# Side-chain substitutions in a minibinder against PP6R2 phosphatase

The target is PP6R2 phosphatase.

Target sequence: MFWKFDLNTTSHVDKLLDKEDVTLHELMDEDDILQECKAQNRKLLDFLCQQHCMEELVNLITHEPPVDMDEKVHVIFSMCCICKTCCFR

Starting binder sequence: PDVALRLINILLKAFADGEEERELLRRARRAIEEGDPEALRELIDHVSEEAEREARRERNRRRRLRLRVIVDILKAALAAIARRQNQ

Computed backbone of the complex, before any changes:
Amino acid sequence: MFWKFDLNTTSHVDKLLDKEDVTLHELMDEDDILQECKAQNRKLLDFLCQQHCMEELVNLITHEPPVDMDEKVHVIFSMCCICKTCCFR
Amino acid sequence: PDVALRLINILLKAFADGEEERELLRRARRAIEEGDPEALRELIDHVSEEAEREARRERNRRRRLRLRVIVDILKAALAAIARRQNQ
Repeated sequence: MFWKFDLNTTSHVDKLLDKEDVTLHELMDEDDILQECKAQNRKLLDFLCQQHCMEELVNLITHEPPVDMDEKVHVIFSMCCICKTCCFR
Repeated sequence: PDVALRLINILLKAFADGEEERELLRRARRAIEEGDPEALRELIDHVSEEAEREARRERNRRRRLRLRVIVDILKAALAAIARRQNQ
């Protein structure tokens, strides 16, 4: 291994996304979730933009998530909004 | 803009106990339905100022999060409208 952050290294988020039954809670528990959102991981954004995931994110905002979740919720929601409006389908 | 409208409707249900936030969402929905980028820009400025004010005061974490979510939707809707006008 030449560097710990080799571009060929699969993140824990990518491993979770390979599961067909991954949940939003599993993804939000990963420390890499913000890094992957900022990197515009396509599989991650596609999962997060599903209606049920958007509803879960909104519910977290409503129920006062833990303080360390404020940034995660904001970044995830912002990326979903950008992805859906800019990436059309 | 369909995604933005869908998100607004979800938020209106979720923010049932926040009348100020619901009013902001109704204003956002109206501006998006009318396709009025100037109204969206003005609303973005207004809500962003409120979100910054709340962040400095640190009095209401829930309100700060809700205001940031509203700003995100408004910015996405404005970008979508600009994109449609270029097509």

All structures and binding outcomes described here come from computation, not measurement.

## Round 1: L65R/R66L

In helix 4 of the binder, Leu65 rests against target Pro65 and Asp70, while Arg66 grazes target Ile61 and Thr62. The variant ranks about level with the starting design, which remains the current lead.

The new Arg65 forms salt bridges with target Glu64 and Asp70 and hydrogen-bonds to the backbone of target Ile61. Leu66 makes no lasting contact. The added polar interactions may merely offset the cost of stripping water from charged groups.

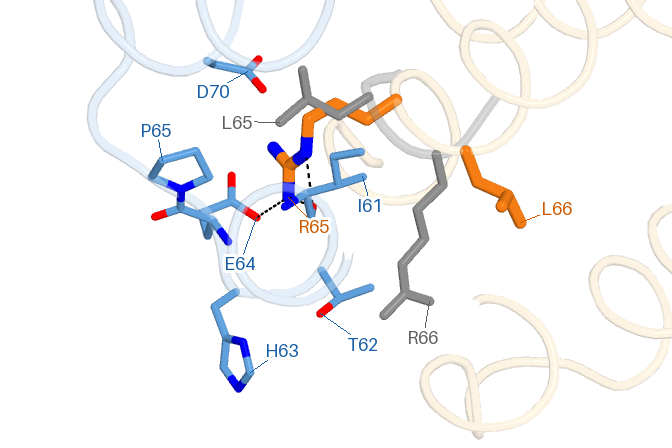
L65R/R66L near target Ile61, Thr62, Glu64, Pro65 and Asp70, with old side chains in gray, new ones in orange and target residues in blue. These views use one predicted model apiece and draw its polar contacts as dashes; the text counts only contacts that most of the models share.

## Round 2: R61L/R62V

Binder Arg61, in helix 4, forms a salt bridge with target Asp70 and hydrogen-bonds to the backbone of the target's Pro65–Pro66 loop. Binder Arg62 leans on target Glu64. The pair of substitutions yields a poorer predicted binder and is dropped.

The model finds no reliable placement for this variant. Aliphatic side chains can neither pair with carboxylates nor donate hydrogen bonds, so the helix probably loses an anchor on this acidic stretch.

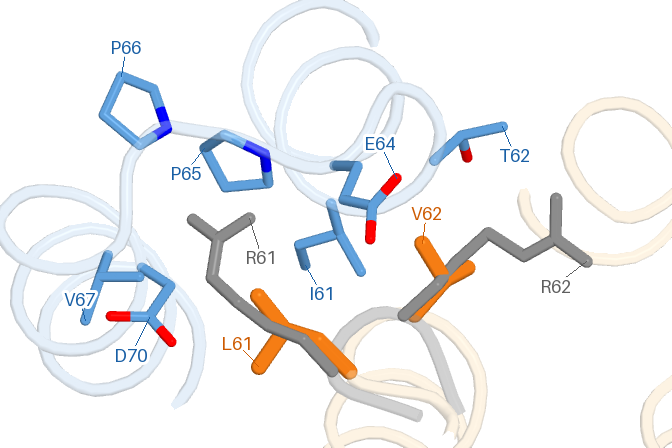
R61L/R62V beside target Glu64, Pro65, Pro66, Val67 and Asp70.

## Round 3: R66N/R68K

Further along helix 4, binder Arg66 lightly brushes target Ile61 and Thr62, and binder Arg68 lies against target His74. By the score, the variant is inferior to the current lead.

Its binding mode is uncertain. Lysine keeps the charge but lacks the flat guanidinium group that can stack on histidine, which could matter, although Asn66 may also be responsible.

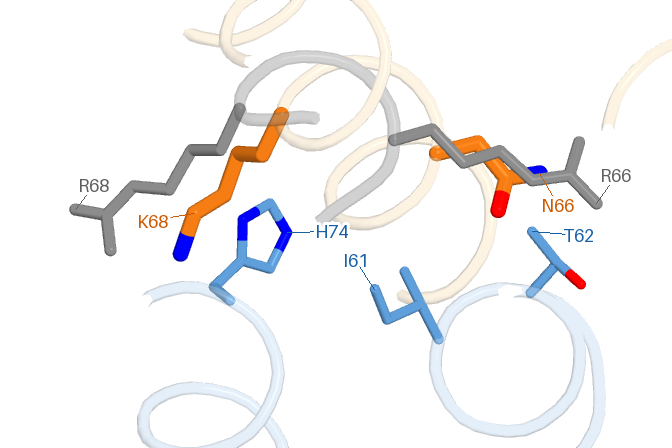
R66N/R68K with target Ile61, Thr62 and His74.

## Round 4: A4P/L7F

Both positions lie in binder helix 1, where Ala4 has no persistent contact and Leu7 touches target Phe77. The variant ranks far higher and becomes the current lead.

Phe7 settles among target Met54, Leu57, Val58, Phe77, Cys80 and Cys81, and Pro4 meets target Cys81. Binder Val3 now reaches these cysteines too, and binder Arg6 hydrogen-bonds to the backbone of target Cys49. The aromatic ring seems to fill a hydrophobic pocket that leucine only partly occupied. Proline, usually tolerated in a helix's first turn, may share the credit.

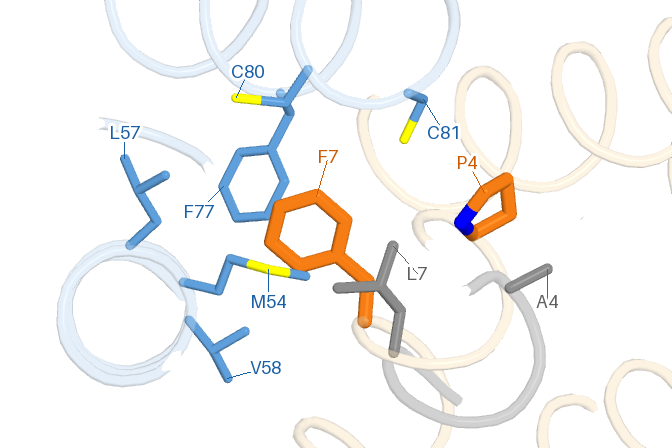
A4P/L7F among target Met54, Leu57, Val58, Phe77, Cys80 and Cys81.

## Round 5: P4S/F7M

These substitutions replace binder Pro4, which sits on target Cys81, and Phe7, which occupies the adjacent pocket. The model finds the variant much less likely to bind, so the current lead stands.

Ser4 makes no stable contact. Met7 keeps target Met54, Phe77 and Cys81 but loses Leu57, Val58 and Cys80. A slender, flexible chain apparently cannot fill the space as a ring does.

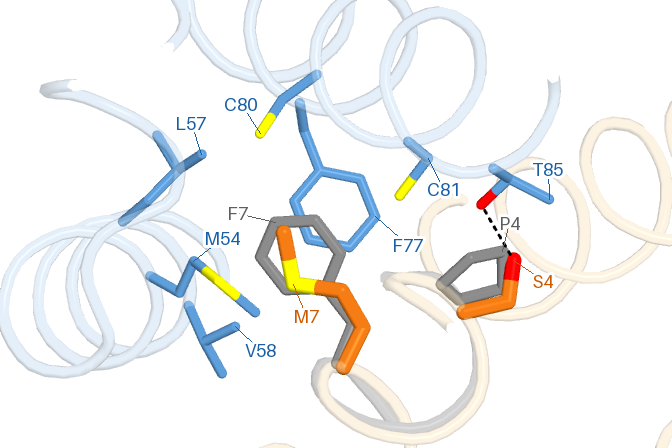
P4S/F7M with target Met54, Leu57, Val58, Phe77, Cys80 and Cys81.

## Round 6: F7M/R64F

Here the pocket residue Phe7 changes together with binder Arg64, a helix 4 residue that only skims target Asp70. The combination is computed to be strongly unfavorable and is not kept.

Met7 again covers only part of the pocket, binder Pro4 slips off target Cys81, and Phe64 finds no partner. With F7M common to both rounds, the missing ring is the likeliest cause of both large declines.

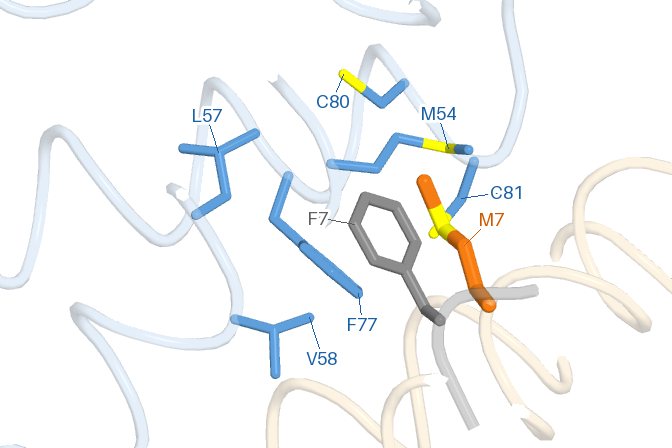
F7M amid target Met54, Leu57, Val58, Phe77, Cys80 and Cys81.

## Round 7: A76G/R83A

In binder helix 4, Ala76 touches target Cys81, whereas Arg83 has no regular contact in the current lead. This variant is superior by the score, and both substitutions are carried forward.

Gly76 just grazes target Cys81 and Ile82, and Ala83 stays clear. Elsewhere, binder Phe15 gains contact with target Ile61, and binder Arg61 and Leu65 engage target Pro65. Removing a methyl group may let the helix seat more comfortably, though the effect of R83A cannot be separated.

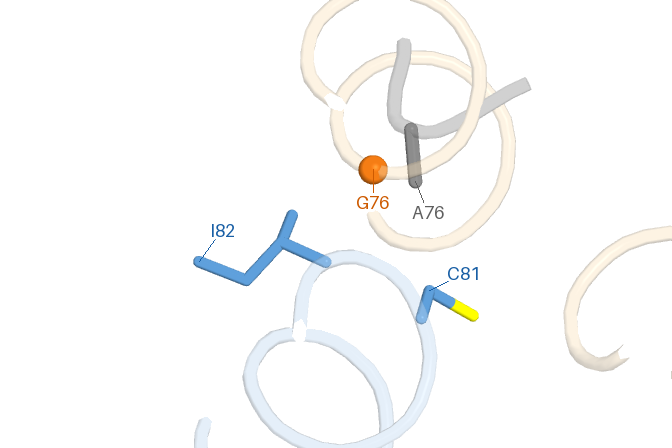
A76G next to target Cys81 and Ile82.

## Round 8: L65A/G76D

Binder Leu65 nestles against target Ile61 and Pro65, and binder Gly76 lies at the edge of target Cys81 and Ile82. The result is a far poorer predicted binder, and the current lead is retained.

No dependable pose emerges. Alanine would give up hydrophobic contact, while aspartate would put a charge beside nonpolar residues. Either could account for the decline.

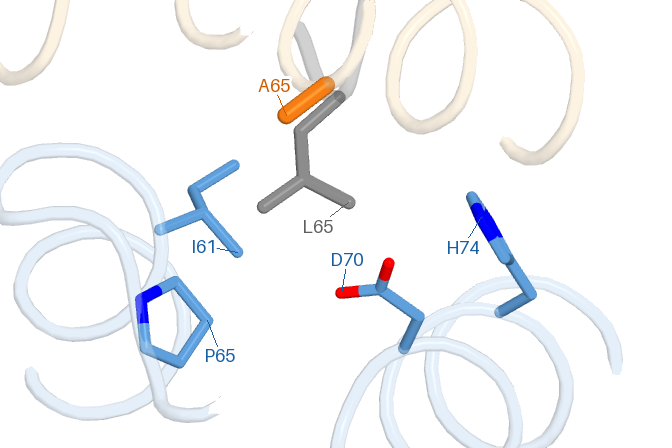
L65A, superimposed on the earlier design's pose, near target Ile61, Pro65 and Asp70.

## Round 9: R6A/I10S

In helix 1, binder Arg6 hydrogen-bonds to the backbone of target Cys49 and lies along target Met54. Binder Ile10 covers target Met54, Glu55 and Val58. The variant ranks lower than the current lead.

Ala6 retains only the methionine contact, and Ser10 only the valine. The shorter side chains presumably cost both a hydrogen bond and buried surface at the pocket's rim.

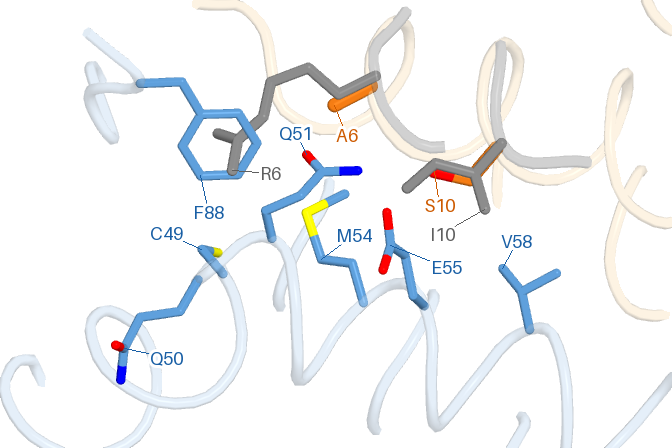
R6A/I10S facing target Cys49, Met54, Glu55 and Val58.

## Round 10: L65I/I73V

Two hydrophobic residues of binder helix 4 change: Leu65, against target Ile61 and Pro65, and Ile73, against target Phe77 and Cys81. The model rates binding as less likely, and neither substitution is kept.

Ile65 holds target Ile61 but loses Pro65, while Val73 scarcely reaches target Cys81. Since the chemistry is conserved, branching and length seem to matter here.

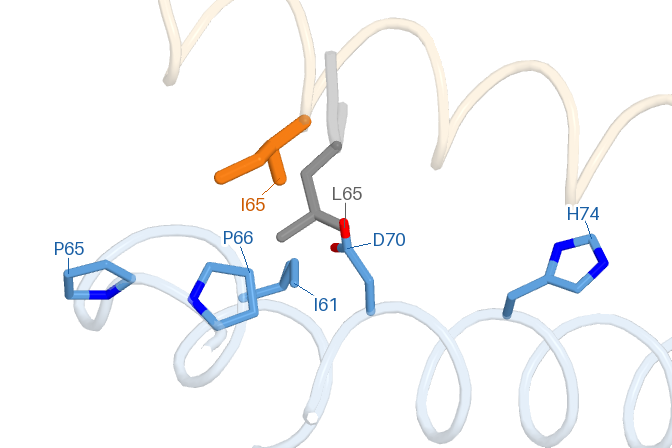
L65I beside target Ile61, Pro65 and Asp70.

## Round 11: R6N/I73L

This round alters binder Arg6, which contacts target Met54 and the Cys49 backbone, and binder Ile73, which spans target Phe77 and Cys81. The pair is computed to be unfavorable, leaving the current lead in place.

Asn6 hydrogen-bonds to target Gln51 instead of Cys49, and Leu73 keeps only target Phe77. Binder Arg61 also loses its hydrogen bonds to the target loop. The new polar contact appears insufficient to cover these losses.

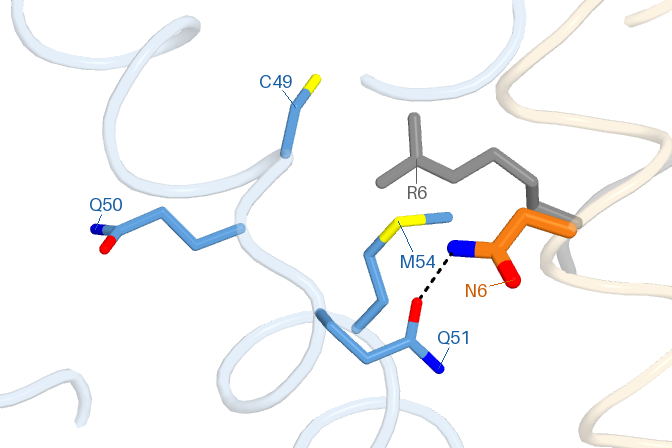
R6N with target Cys49, Gln50, Gln51 and Met54.

## Round 12: I73M/G76Y

Binder Ile73 rests on target Phe77 and Cys81, and Gly76, a helical turn away, lightly touches target Cys81 and Ile82. The score shows the variant to be greatly inferior to the current lead.

Tyr76 presses on target Cys81, but Met73 loses steady contact, and binder Val3 and Pro4 come away from that cysteine. The bulky ring may wedge the surfaces apart, consistent with the preference for glycine suggested earlier.

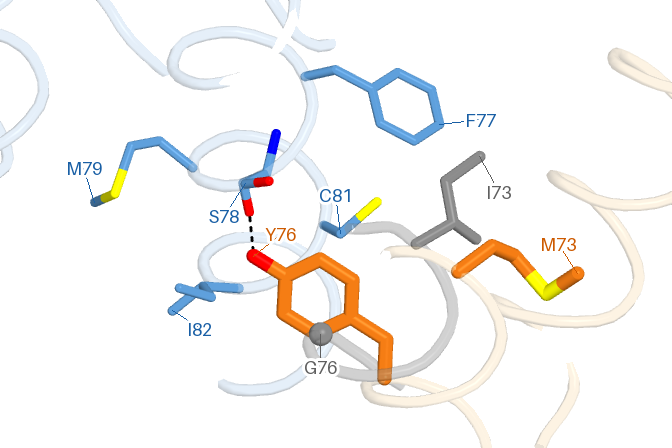
I73M/G76Y near target Phe77, Ser78, Cys81 and Ile82.

## Round 13: P4A/I10R

On either side of the pocket residue, binder Pro4 meets target Cys81 and binder Ile10 covers target Met54, Glu55 and Val58. The variant ranks far lower and is discarded.

Arg10 forms a salt bridge with target Glu55 but gives up Met54 and Val58. Ala4 disengages, and binder Arg6 loses its backbone hydrogen bond. An exposed ion pair is probably poor compensation for hydrophobic packing.

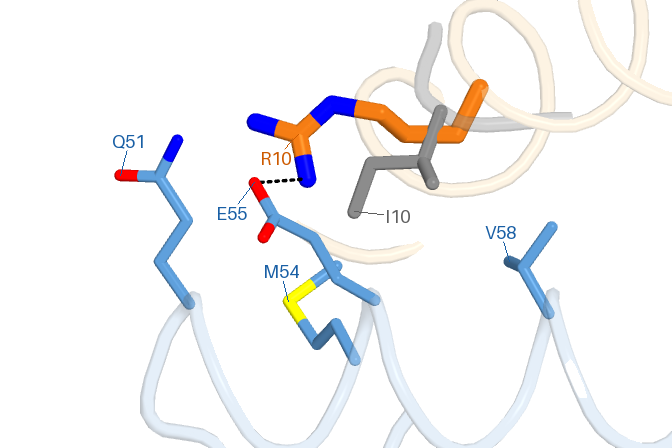
R10, from the substitution I10R, opposite target Met54, Glu55 and Val58.

## Round 14: R6M/D72E

Binder Arg6 contacts target Met54 and the Cys49 backbone, while Asp72, in helix 4, hydrogen-bonds to target His74. This variant is a poorer predicted binder than the current lead.

Glu72 hydrogen-bonds to both target His74 and Ser78. Met6 keeps the methionine contact but has no side-chain donor for target Cys49. That loss, together with lost contacts at binder Phe15, Arg61 and Leu65, may outweigh the gain.

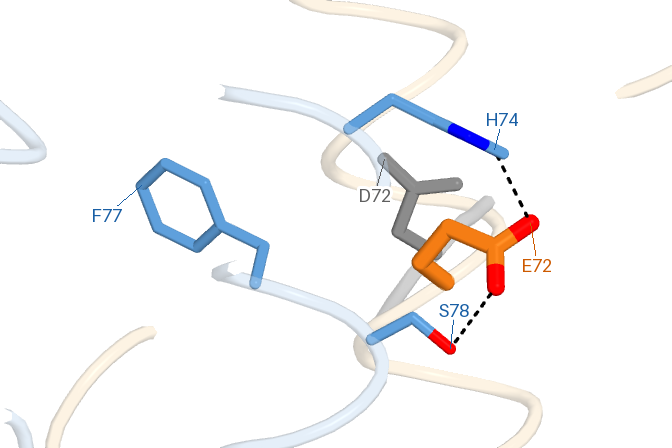
D72E beside target His74, Phe77 and Ser78.

## Round 15: R6S/L11S

In helix 1, serines replace binder Arg6, the partner of target Cys49 and Met54, and binder Leu11, which lies on target Val58. By the model, the variant is less likely to bind, so the current lead is unchanged.

Ser6 touches only target Met54, and Ser11 hardly reaches target Val58. Serine is probably too short to bridge to the backbone and too small and polar to cover the valine.

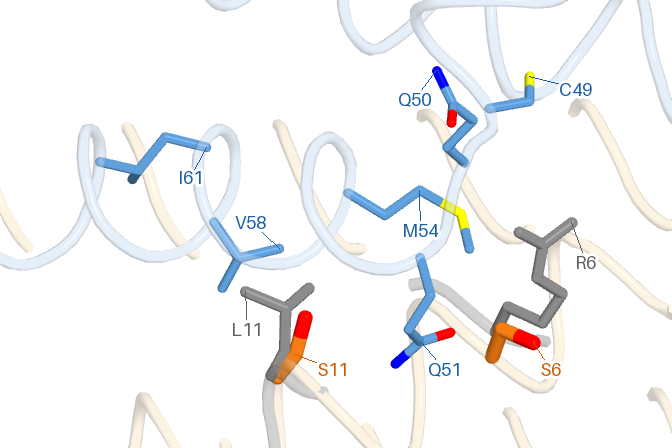
R6S/L11S with target Cys49, Met54, Val58 and Ile61.

## Round 16: P4K/D72E

Binder Pro4 sits against target Cys81, and binder Asp72 hydrogen-bonds to target His74. Changing them together is computed to be highly unfavorable, and the variant is set aside.

The model cannot place it with confidence. D72E was compatible with a defined pose in round 14, so suspicion falls on Lys4, which brings a long, charged chain to a nonpolar patch.

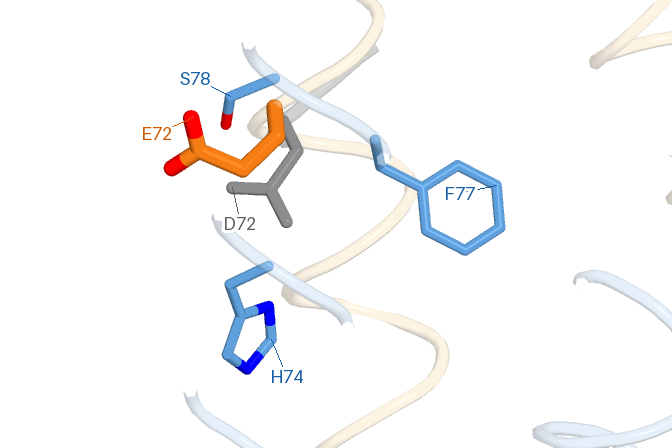
D72E, overlaid on the earlier design's pose, near target His74, Phe77 and Ser78.

## Round 17: P4V/V69Y

Binder Pro4 contacts target Cys81, and Val69, in helix 4, lies against target Ile61 and Phe77. The variant is markedly inferior by the score, and the current lead stays.

Val4 preserves the cysteine contact, and Tyr69 adds target His74 to its neighbors. However, binder Val3 loses target Cys80 and Cys81. The larger ring may shift the binder, or proline may be needed to shape the start of helix 1.

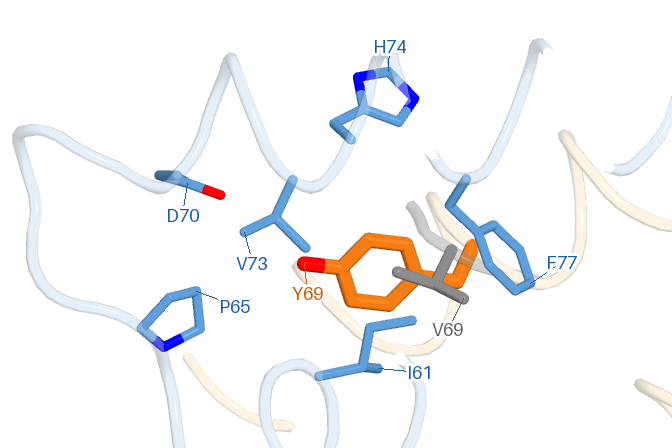
V69Y among target Ile61, Val73, His74 and Phe77.

## Round 18: D2I/I10L

Binder Asp2, in the loop before helix 1, has no consistent contact, while binder Ile10 covers target Met54, Glu55 and Val58. The variant is a better predicted binder and takes over as the current lead.

Leu10 keeps the same partners, and Ile2 just brushes target Arg89. Nearby, binder Leu11 gains target Ile61 and binder Ala14 gains target Thr62. Leucine's shape and greater helix propensity may seat helix 1 better, but neither substitution is tested alone.

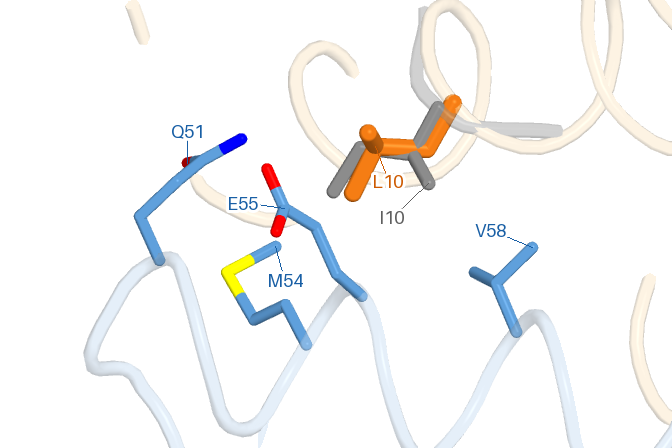
I10L against target Met54, Glu55 and Val58.

## Round 19: E19P/N60S

Neither binder Glu19, in helix 2, nor Asn60, in the loop before helix 4, makes steady contact with the target. The variant ranks far lower and is not adopted.

The new residues also stay off the target, yet binder Arg6 loses its hydrogen bonds to target Cys49 and Gln51. Contacts at the substituted sites do not explain the outcome; a change in the binder's own conformation is possible.

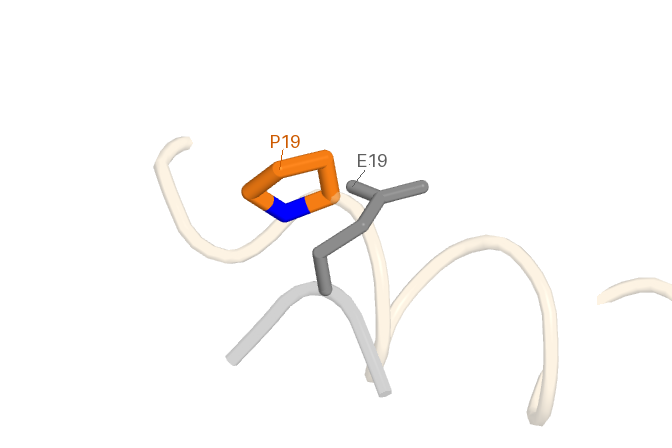
E19P, with no target residue close enough to be drawn.

## The final design and what the target favors

The best design overall comes from round 18 and carries D2I/A4P/L7F/I10L/A76G/R83A. It ranks far higher than the starting design, and its interface is predicted with confidence.

Final binder sequence: PIVPLRFINLLLKAFADGEEERELLRRARRAIEEGDPEALRELIDHVSEEAEREARRERNRRRRLRLRVIVDILKGALAAIAARQNQ

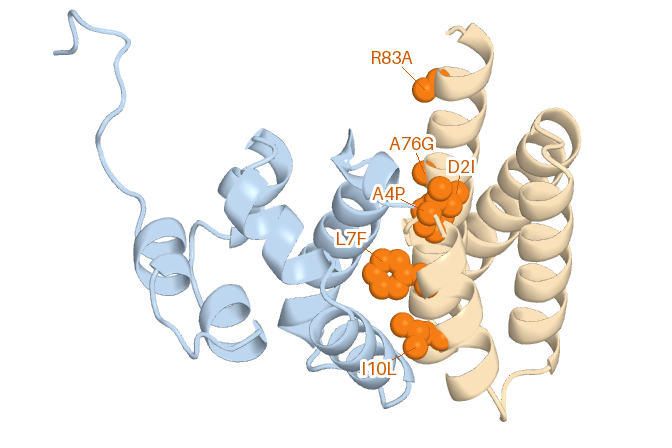
The whole final complex, with the target in pale blue, the binder in pale orange and side chains that differ from the start as orange spheres.

Above all, the predictions favor phenylalanine at binder position 7, in the pocket lined by target Met54, Val58, Phe77, Cys80 and Cys81. Around it they favor nonpolar side chains: binder Val3 and Pro4 by the cysteines, and Leu10 and Leu11 over target Val58. Binder position 6 appears to need arginine's length and hydrogen-bond donors to reach the target Cys49 backbone.

On binder helix 4, the favored pattern places Arg61 by target Glu64, Asp70 and the loop backbone, with Arg68 and Asp72 by target His74. Binder Leu65, Val69 and Ile73 supply fitted hydrophobic contact, although arginine seems tolerated at 65, and glycine is preferred at 76.

The predictions argue against shortening the rim residues, putting charge at binder positions 4, 10 or 76, crowding 69 or 76, and assuming that positions away from the interface are free to change. Because substitutions come in pairs, these single-position preferences remain inferences. Across the series, close nonpolar fit appears to do more for predicted binding than added salt bridges or hydrogen bonds.